How does an antibody grip a surface where aromatic rings lie among long, positively charged side chains? That is the problem posed by this site on an F-box associated domain-containing protein from Caenorhabditis remanei. Its strands and loops display a tyrosine and a tryptophan amid arginines and lysines, and covering the rings means stripping water from nearby charges.

Target sequence: MDSYWFTLESLLACTCTTILLWESDLENKDLDEVLKKFKTGGFPNLELLKIQSRNIKNNRTKILGMNLRELNEMVIQTDDGLKKATIRHRYGRIEMSVNSSE

Starting antibody Fv: VH: EVQLVESGGGLVQPGGSLRLSCAASGFTLSDSLVNWVRQAPGKGLEWVGQILIDGEDITTHYAESVKGRFTISRDDSKNSLYLQMNSLKTEDTAVYYCARSYLGRKKPYYWGQGTTVTVSS VL: DIVMTQTPLSLSVTPGQPASISCKSSQSLDPIHFWGDLNWVLQKPGQSPQRLIYEISNRDSGVPDRFSGSGSGTDFTLKISRVEAEDVGVYYCMQDDELPTFGQGTKLEIK

All structures and binding effects here are computed, not measured, and may be mistaken. Numbering runs sequentially along each chain, without an antibody numbering scheme. Binder residues are marked VH or VL, and unmarked residues belong to the target.

In the starting model, VH L52 and VH L103 rest against Y91, while VH CDR2 also reaches N58, R69 and R90. VL W35 lies across K50, R93 and their neighbors, and VL D37 forms a salt bridge with R93. Each mutant is compared with the parent, the best design so far.

## Mutant 1

VH D54P + VL W35Y is predicted to impair binding. In the parent, VH D54 hydrogen-bonds to N58, and VL W35 covers W22, K50, I51, Q52, R93 and I94. Proline lacks a hydrogen-bonding side chain and tyrosine offers a smaller ring, so either could be responsible. The mutant has no reliable modelled pose to check.

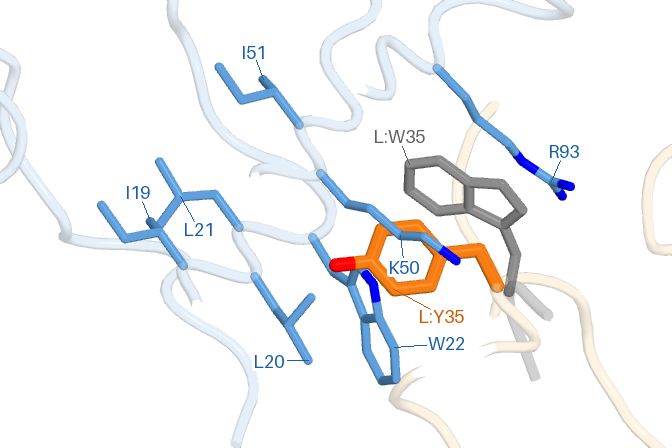
VL W35Y beside target W22, K50 and R93, with the old side chain gray, the new one orange and target residues blue. Dashes in these pictures mark polar contacts in a single prediction; the text counts only contacts that most of the models share.

## Mutant 2

For VH D54Q + VH Y102R + VL Y54N, the predicted effect is negative. Of the residues replaced, only VH D54 has a firm contact, with N58. The new arrangement is uncertain, but removing an acid and adding an arginine plausibly suits this basic site poorly.

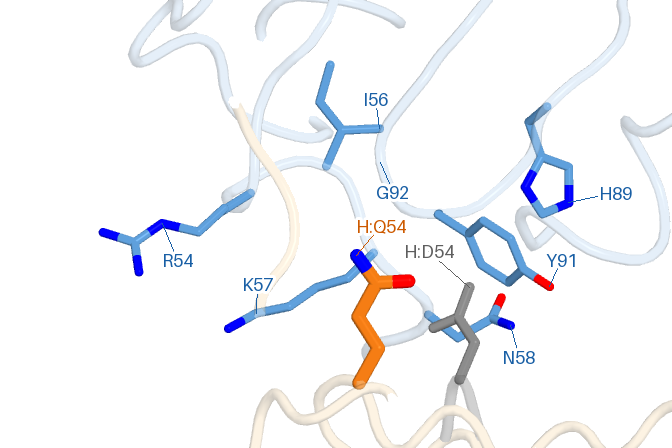
VH D54Q with target K57, N58 and Y91.

## Mutant 3

VH S32W + VH G104D outperforms the parent in silico, and both swaps carry forward. The contacts do not explain why. Both old residues only graze the target, the new tryptophan finds no lasting partner, and the aspartate sits near E23, a like charge. A more negative binder may simply complement the site better overall.

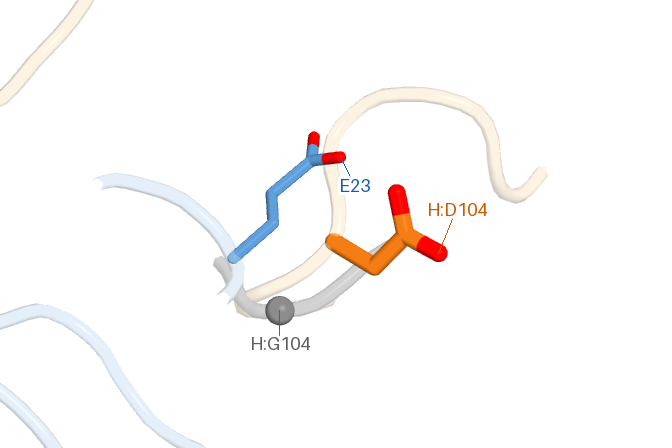
VH G104D near target E23, with the old binder overlaid on the new pose.

## Mutant 4

VH L33Y + VH L103Y + VL F34Q is computed to be unfavorable. VH Y103 keeps the leucine's contacts with Q52, R54 and Y91 but loses G92 and R93, suggesting that a rigid ring fits less well here. VH 33 still leans on Y91, and VL 34 retains its backbone hydrogen bond to K50.

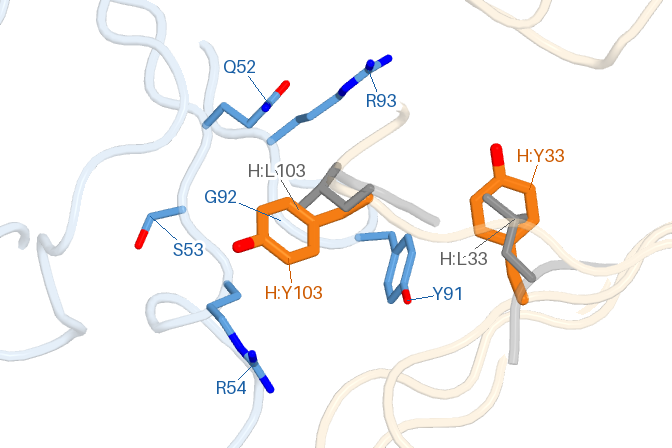
VH L103Y and VH L33Y among target Q52, R54, Y91 and R93.

## Mutant 5

The predicted effect of VH D57M + VL F34Y + VL W35D is strongly negative. Methionine cannot reproduce the salt bridge from VH D57 to R69, and a small aspartate cannot cover the surface beneath VL W35. Both are plausible costs, though the mutant cannot be placed with confidence.

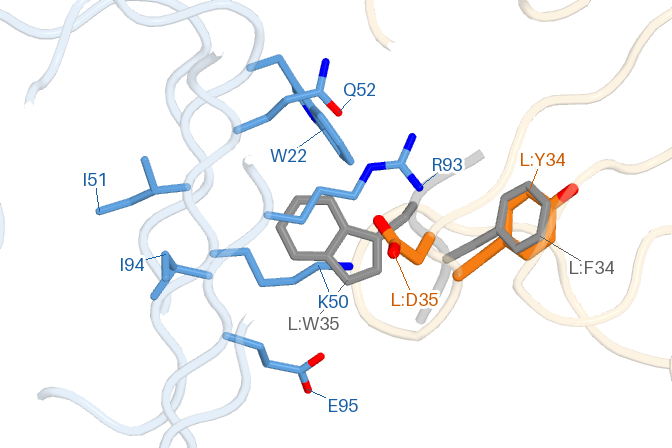
VL W35D and VL F34Y overlaid on the parent's pose, near target W22, K50 and R93.

## Mutant 6

VH Y102M + VL F34N + VL W35Y underperforms badly in silico and yields no dependable pose. In the parent, VH Y102 only brushes Y91 and VL F34 bonds through its backbone. That leaves the broadly packed VL W35 as the likeliest loss, although the swaps are not separated.

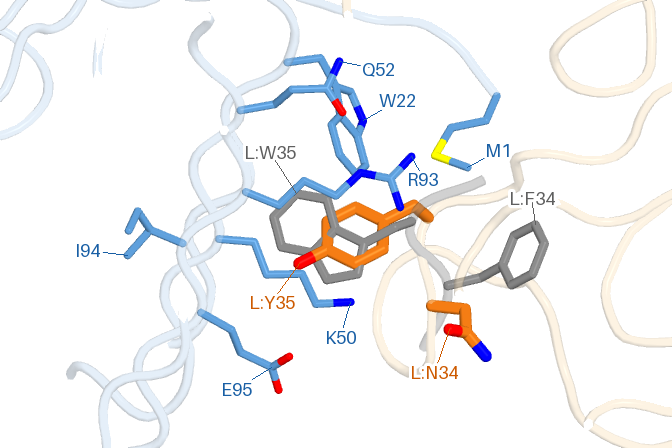
VL W35Y and VL F34N with target W22, K50, Q52 and R93.

## Mutant 7

VH L52D + VH R105K + VL W35M is predicted to impair binding severely. VH L52 normally lies against R90 and Y91, where aspartate would trade nonpolar surface for charge. Methionine keeps VL 35 hydrophobic but lacks tryptophan's flat face. With the new pose unresolved, lost packing remains an inference.

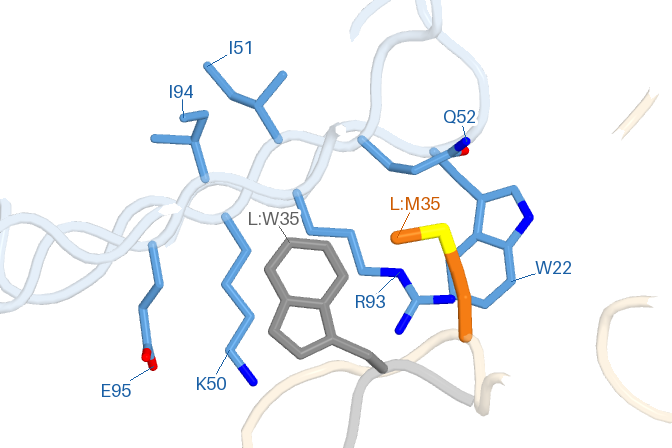
VL W35M beside target W22, K50, I51 and R93.

## Mutant 8

VH W32S + VH Y102A + VL D96M is predicted to improve binding and becomes the parent. VL D96 has no steady contact, whereas the methionine reaches Y91 and its backbone hydrogen-bonds to R93. VH A102 still just skims Y91, and the restored VH S32 has no lasting partner. Elsewhere, VH D54 engages N58 more closely, while VH D57 loses its salt bridge to R69. Added packing around Y91 may contribute, but no swap can claim the gain alone.

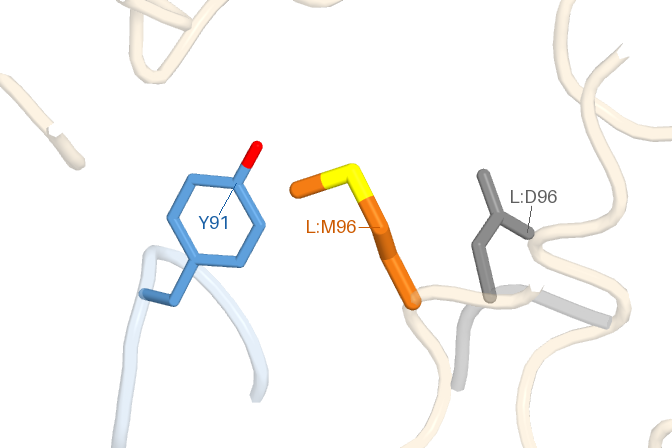
VL D96M next to target Y91.

## Mutant 9

VH T59E + VH R105H + VL W35D is computed to be highly unfavorable, with no trustworthy pose. It removes both the VH R105 side chain, which lies against Q52 and Y91, and the VL W35 ring. Adding acids near a basic surface apparently cannot make up for those losses.

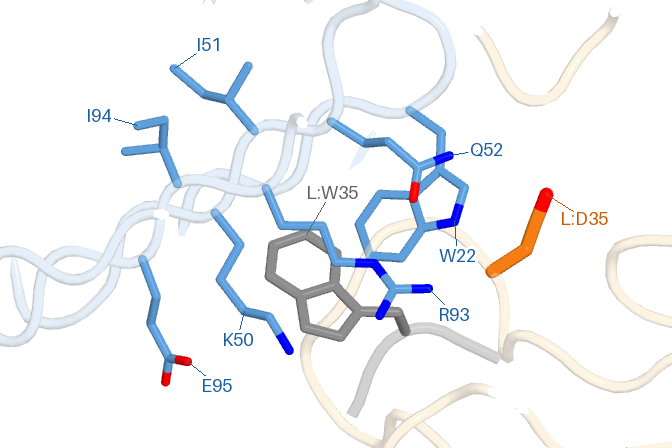
VL W35D overlaid on the parent's pose, with target W22, K50 and R93.

## Mutant 10

With VH D31W + VH D54Q + VL P31D, the predicted effect is sharply negative. Each replaced residue has a job: VH D31 pairs with K57, VH D54 hydrogen-bonds to N58, and VL P31 sits against W22. The mutant's placement is unclear, but it probably suffers from withdrawing acids near a lysine and putting a charge beside an aromatic ring.

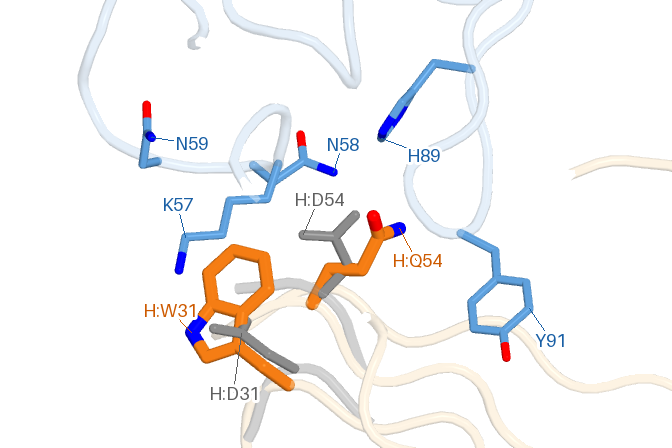
VH D54Q and VH D31W overlaid on the parent's pose, near target K57, N58 and Y91.

## Mutant 11

VH L103V + VH R105S underperforms the parent in silico. The shorter valine keeps Y91 and picks up R54 and a backbone hydrogen bond to Q52, but gives up K57. Serine retains none of the arginine's contacts, and VH D104 stops packing against R54. Shortening both side chains may leave VH CDR3 less snug.

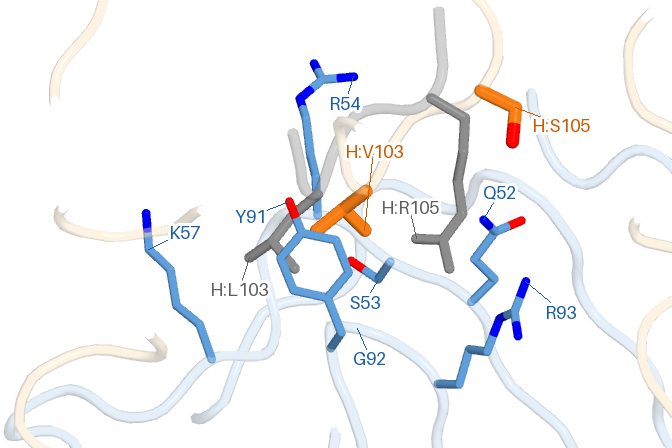
VH L103V and VH R105S among target Q52, R54, K57 and Y91.

## Mutant 12

VH L52Y + VL I32L is predicted to impair binding greatly. The tyrosine still meets Y91 but loses the leucine's contact with R90, and the salt bridge from VH D104 to R54 disappears. VL 32 is peripheral either way. Extra bulk at VH 52 may shift the interface, at a cost that the regained pairing of VH D57 with R69 does not offset.

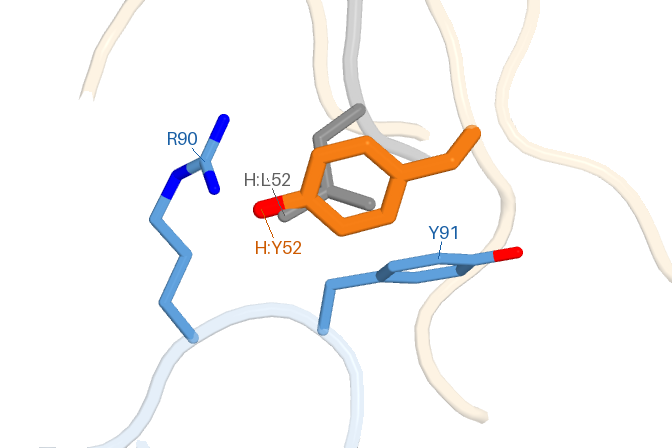
VH L52Y beside target R90 and Y91.

## Mutant 13

The combination VH A102V + VH D104E + VL F34R is computed to be unfavorable. VH E104 has the same charge as the aspartate yet loses the salt bridge to R54, which suggests that length matters. Neighboring VH R105 also loses its hydrogen bond to the Y91 backbone. Contacts at the other swapped positions are unchanged.

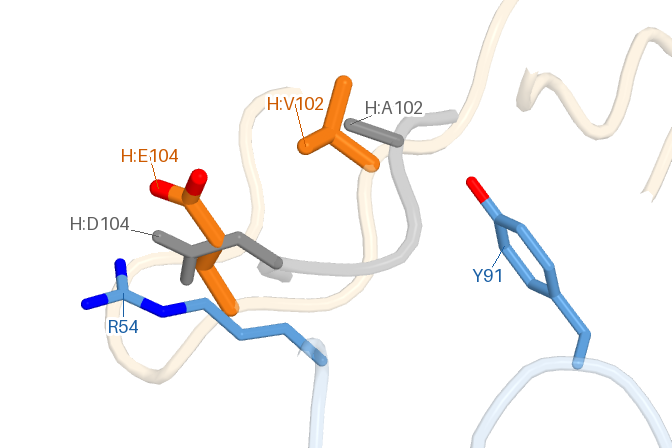
VH D104E and VH A102V with target R54 and Y91.

## Mutant 14

For VH R105L + VL F34G + VL E55N, the predicted effect is positive, and this becomes the parent. Previously, VH R105 sits near R93 and VL E55 near E23, both like-charge pairs. The neutral replacements touch the target only lightly, so relief from repulsion may outweigh the packing and hydrogen bonds surrendered. VL G34 keeps the backbone bond to K50 without any side chain, and VL D97 gains one to R93.

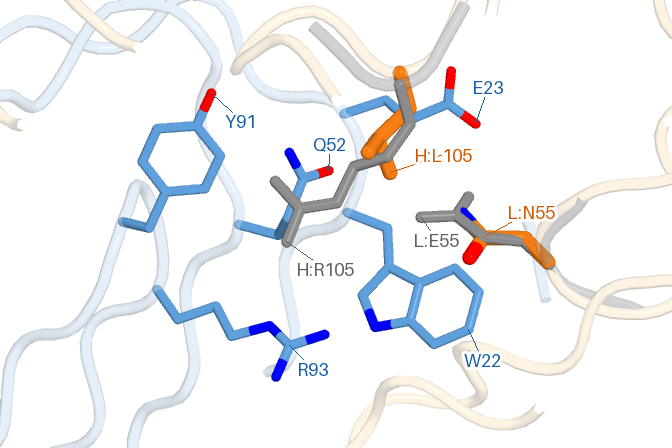
VH R105L and VL E55N with target W22, E23, Q52 and R93.

## Mutant 15

VL H33G + VL W35F underperforms by a wide margin in silico. VL H33 hardly meets K50, while VL W35 rests on K50, I51, Q52 and R93. No convincing pose emerges. Phenylalanine may be too small for that patch, or another glycine beside VL G34 may loosen the loop.

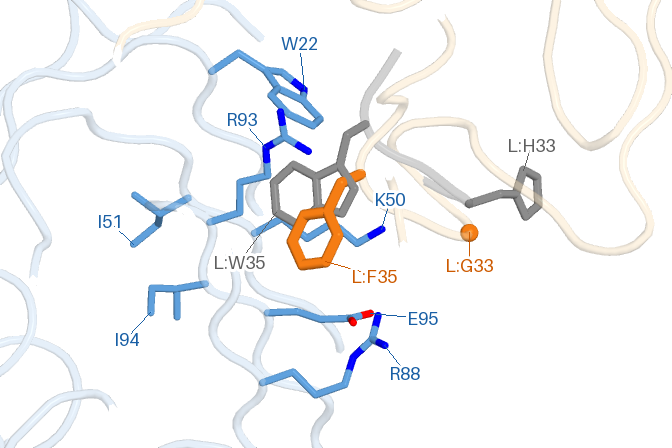
VL W35F and VL H33G near target W22, K50, I51 and R93.

## Mutant 16

VH G55H + VH L103Q + VL D37W is computed to be strongly unfavorable. Tryptophan cannot maintain the salt bridge from VL D37 to R93, and glutamine puts a polar group where VH L103 nestles against R54, K57 and Y91. These are inferences from the parent, since the mutant's geometry is uncertain.

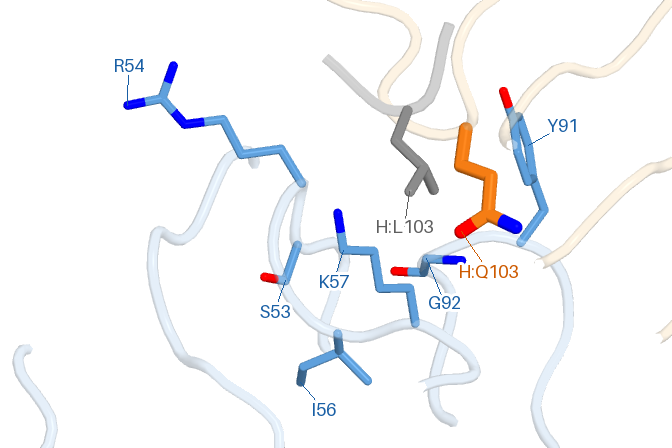
VH L103Q overlaid on the parent's pose, among target R54, K57 and Y91.

## Mutant 17

VH L103F + VH K106R + VL M96D is predicted to impair binding. Phenylalanine keeps K57 and Y91 but loses the R54 contact and the backbone hydrogen bond to Y91. VH K106 pairs with E23, whereas the arginine lands against R54, likely exchanging attraction for repulsion. VL 96 holds its backbone bond to R93 with either side chain.

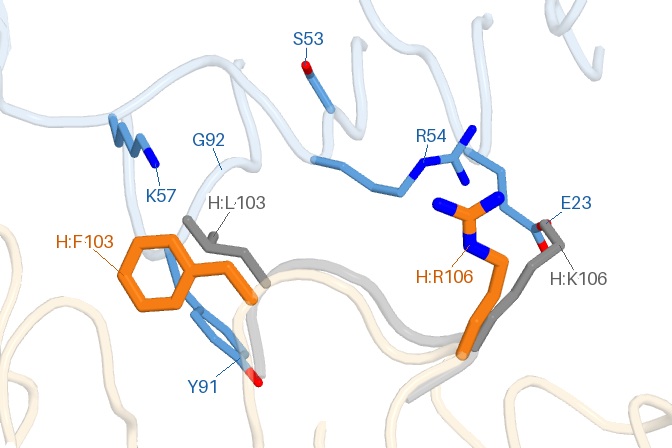
VH L103F and VH K106R with target E23, R54, K57 and Y91.

## What the predictions favor

The best design overall is mutant 14, which far outperforms the start in silico. It carries VH Y102A + VH G104D + VH R105L + VL F34G + VL E55N + VL D96M.

Its sequence: VH: EVQLVESGGGLVQPGGSLRLSCAASGFTLSDSLVNWVRQAPGKGLEWVGQILIDGEDITTHYAESVKGRFTISRDDSKNSLYLQMNSLKTEDTAVYYCARSALDLKKPYYWGQGTTVTVSS VL: DIVMTQTPLSLSVTPGQPASISCKSSQSLDPIHGWGDLNWVLQKPGQSPQRLIYNISNRDSGVPDRFSGSGSGTDFTLKISRVEAEDVGVYYCMQMDELPTFGQGTKLEIK

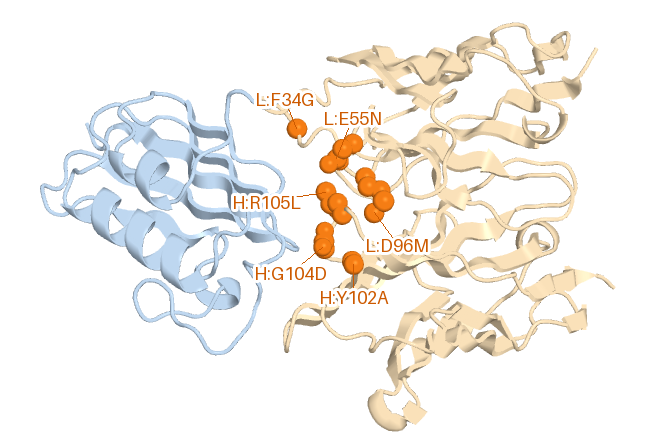
The whole final complex, with the target pale blue, the binder pale orange and side chains that differ from the start as orange spheres.

Because every mutant combines swaps, preferences at single positions are inferred. The most consistent is tryptophan at VL 35, spanning the strands that carry K50 and R93. Every mutant replacing it fares worse, even with another aromatic. Around Y91, the predictions favor leucines at VH 33, VH 52 and VH 103.

Around that packing, they favor well-placed charges: VH D31 for K57, VH D104 for R54, VL D37 for R93 and VH K106 for E23. VH D54 and VH Q50 add hydrogen bonds to N58 and R90. VL 31 and VL 34 hold K50 through the backbone, as VL 96 and VL 97 do R93, so loop shape probably matters there.

The predictions argue against shrinking VL W35, replacing the leucines with aromatic or polar residues, and removing or lengthening the paired aspartates. Where a binder charge would face its own kind, as at VH 105 and VL 55, they favor a neutral side chain, even at the price of some contact.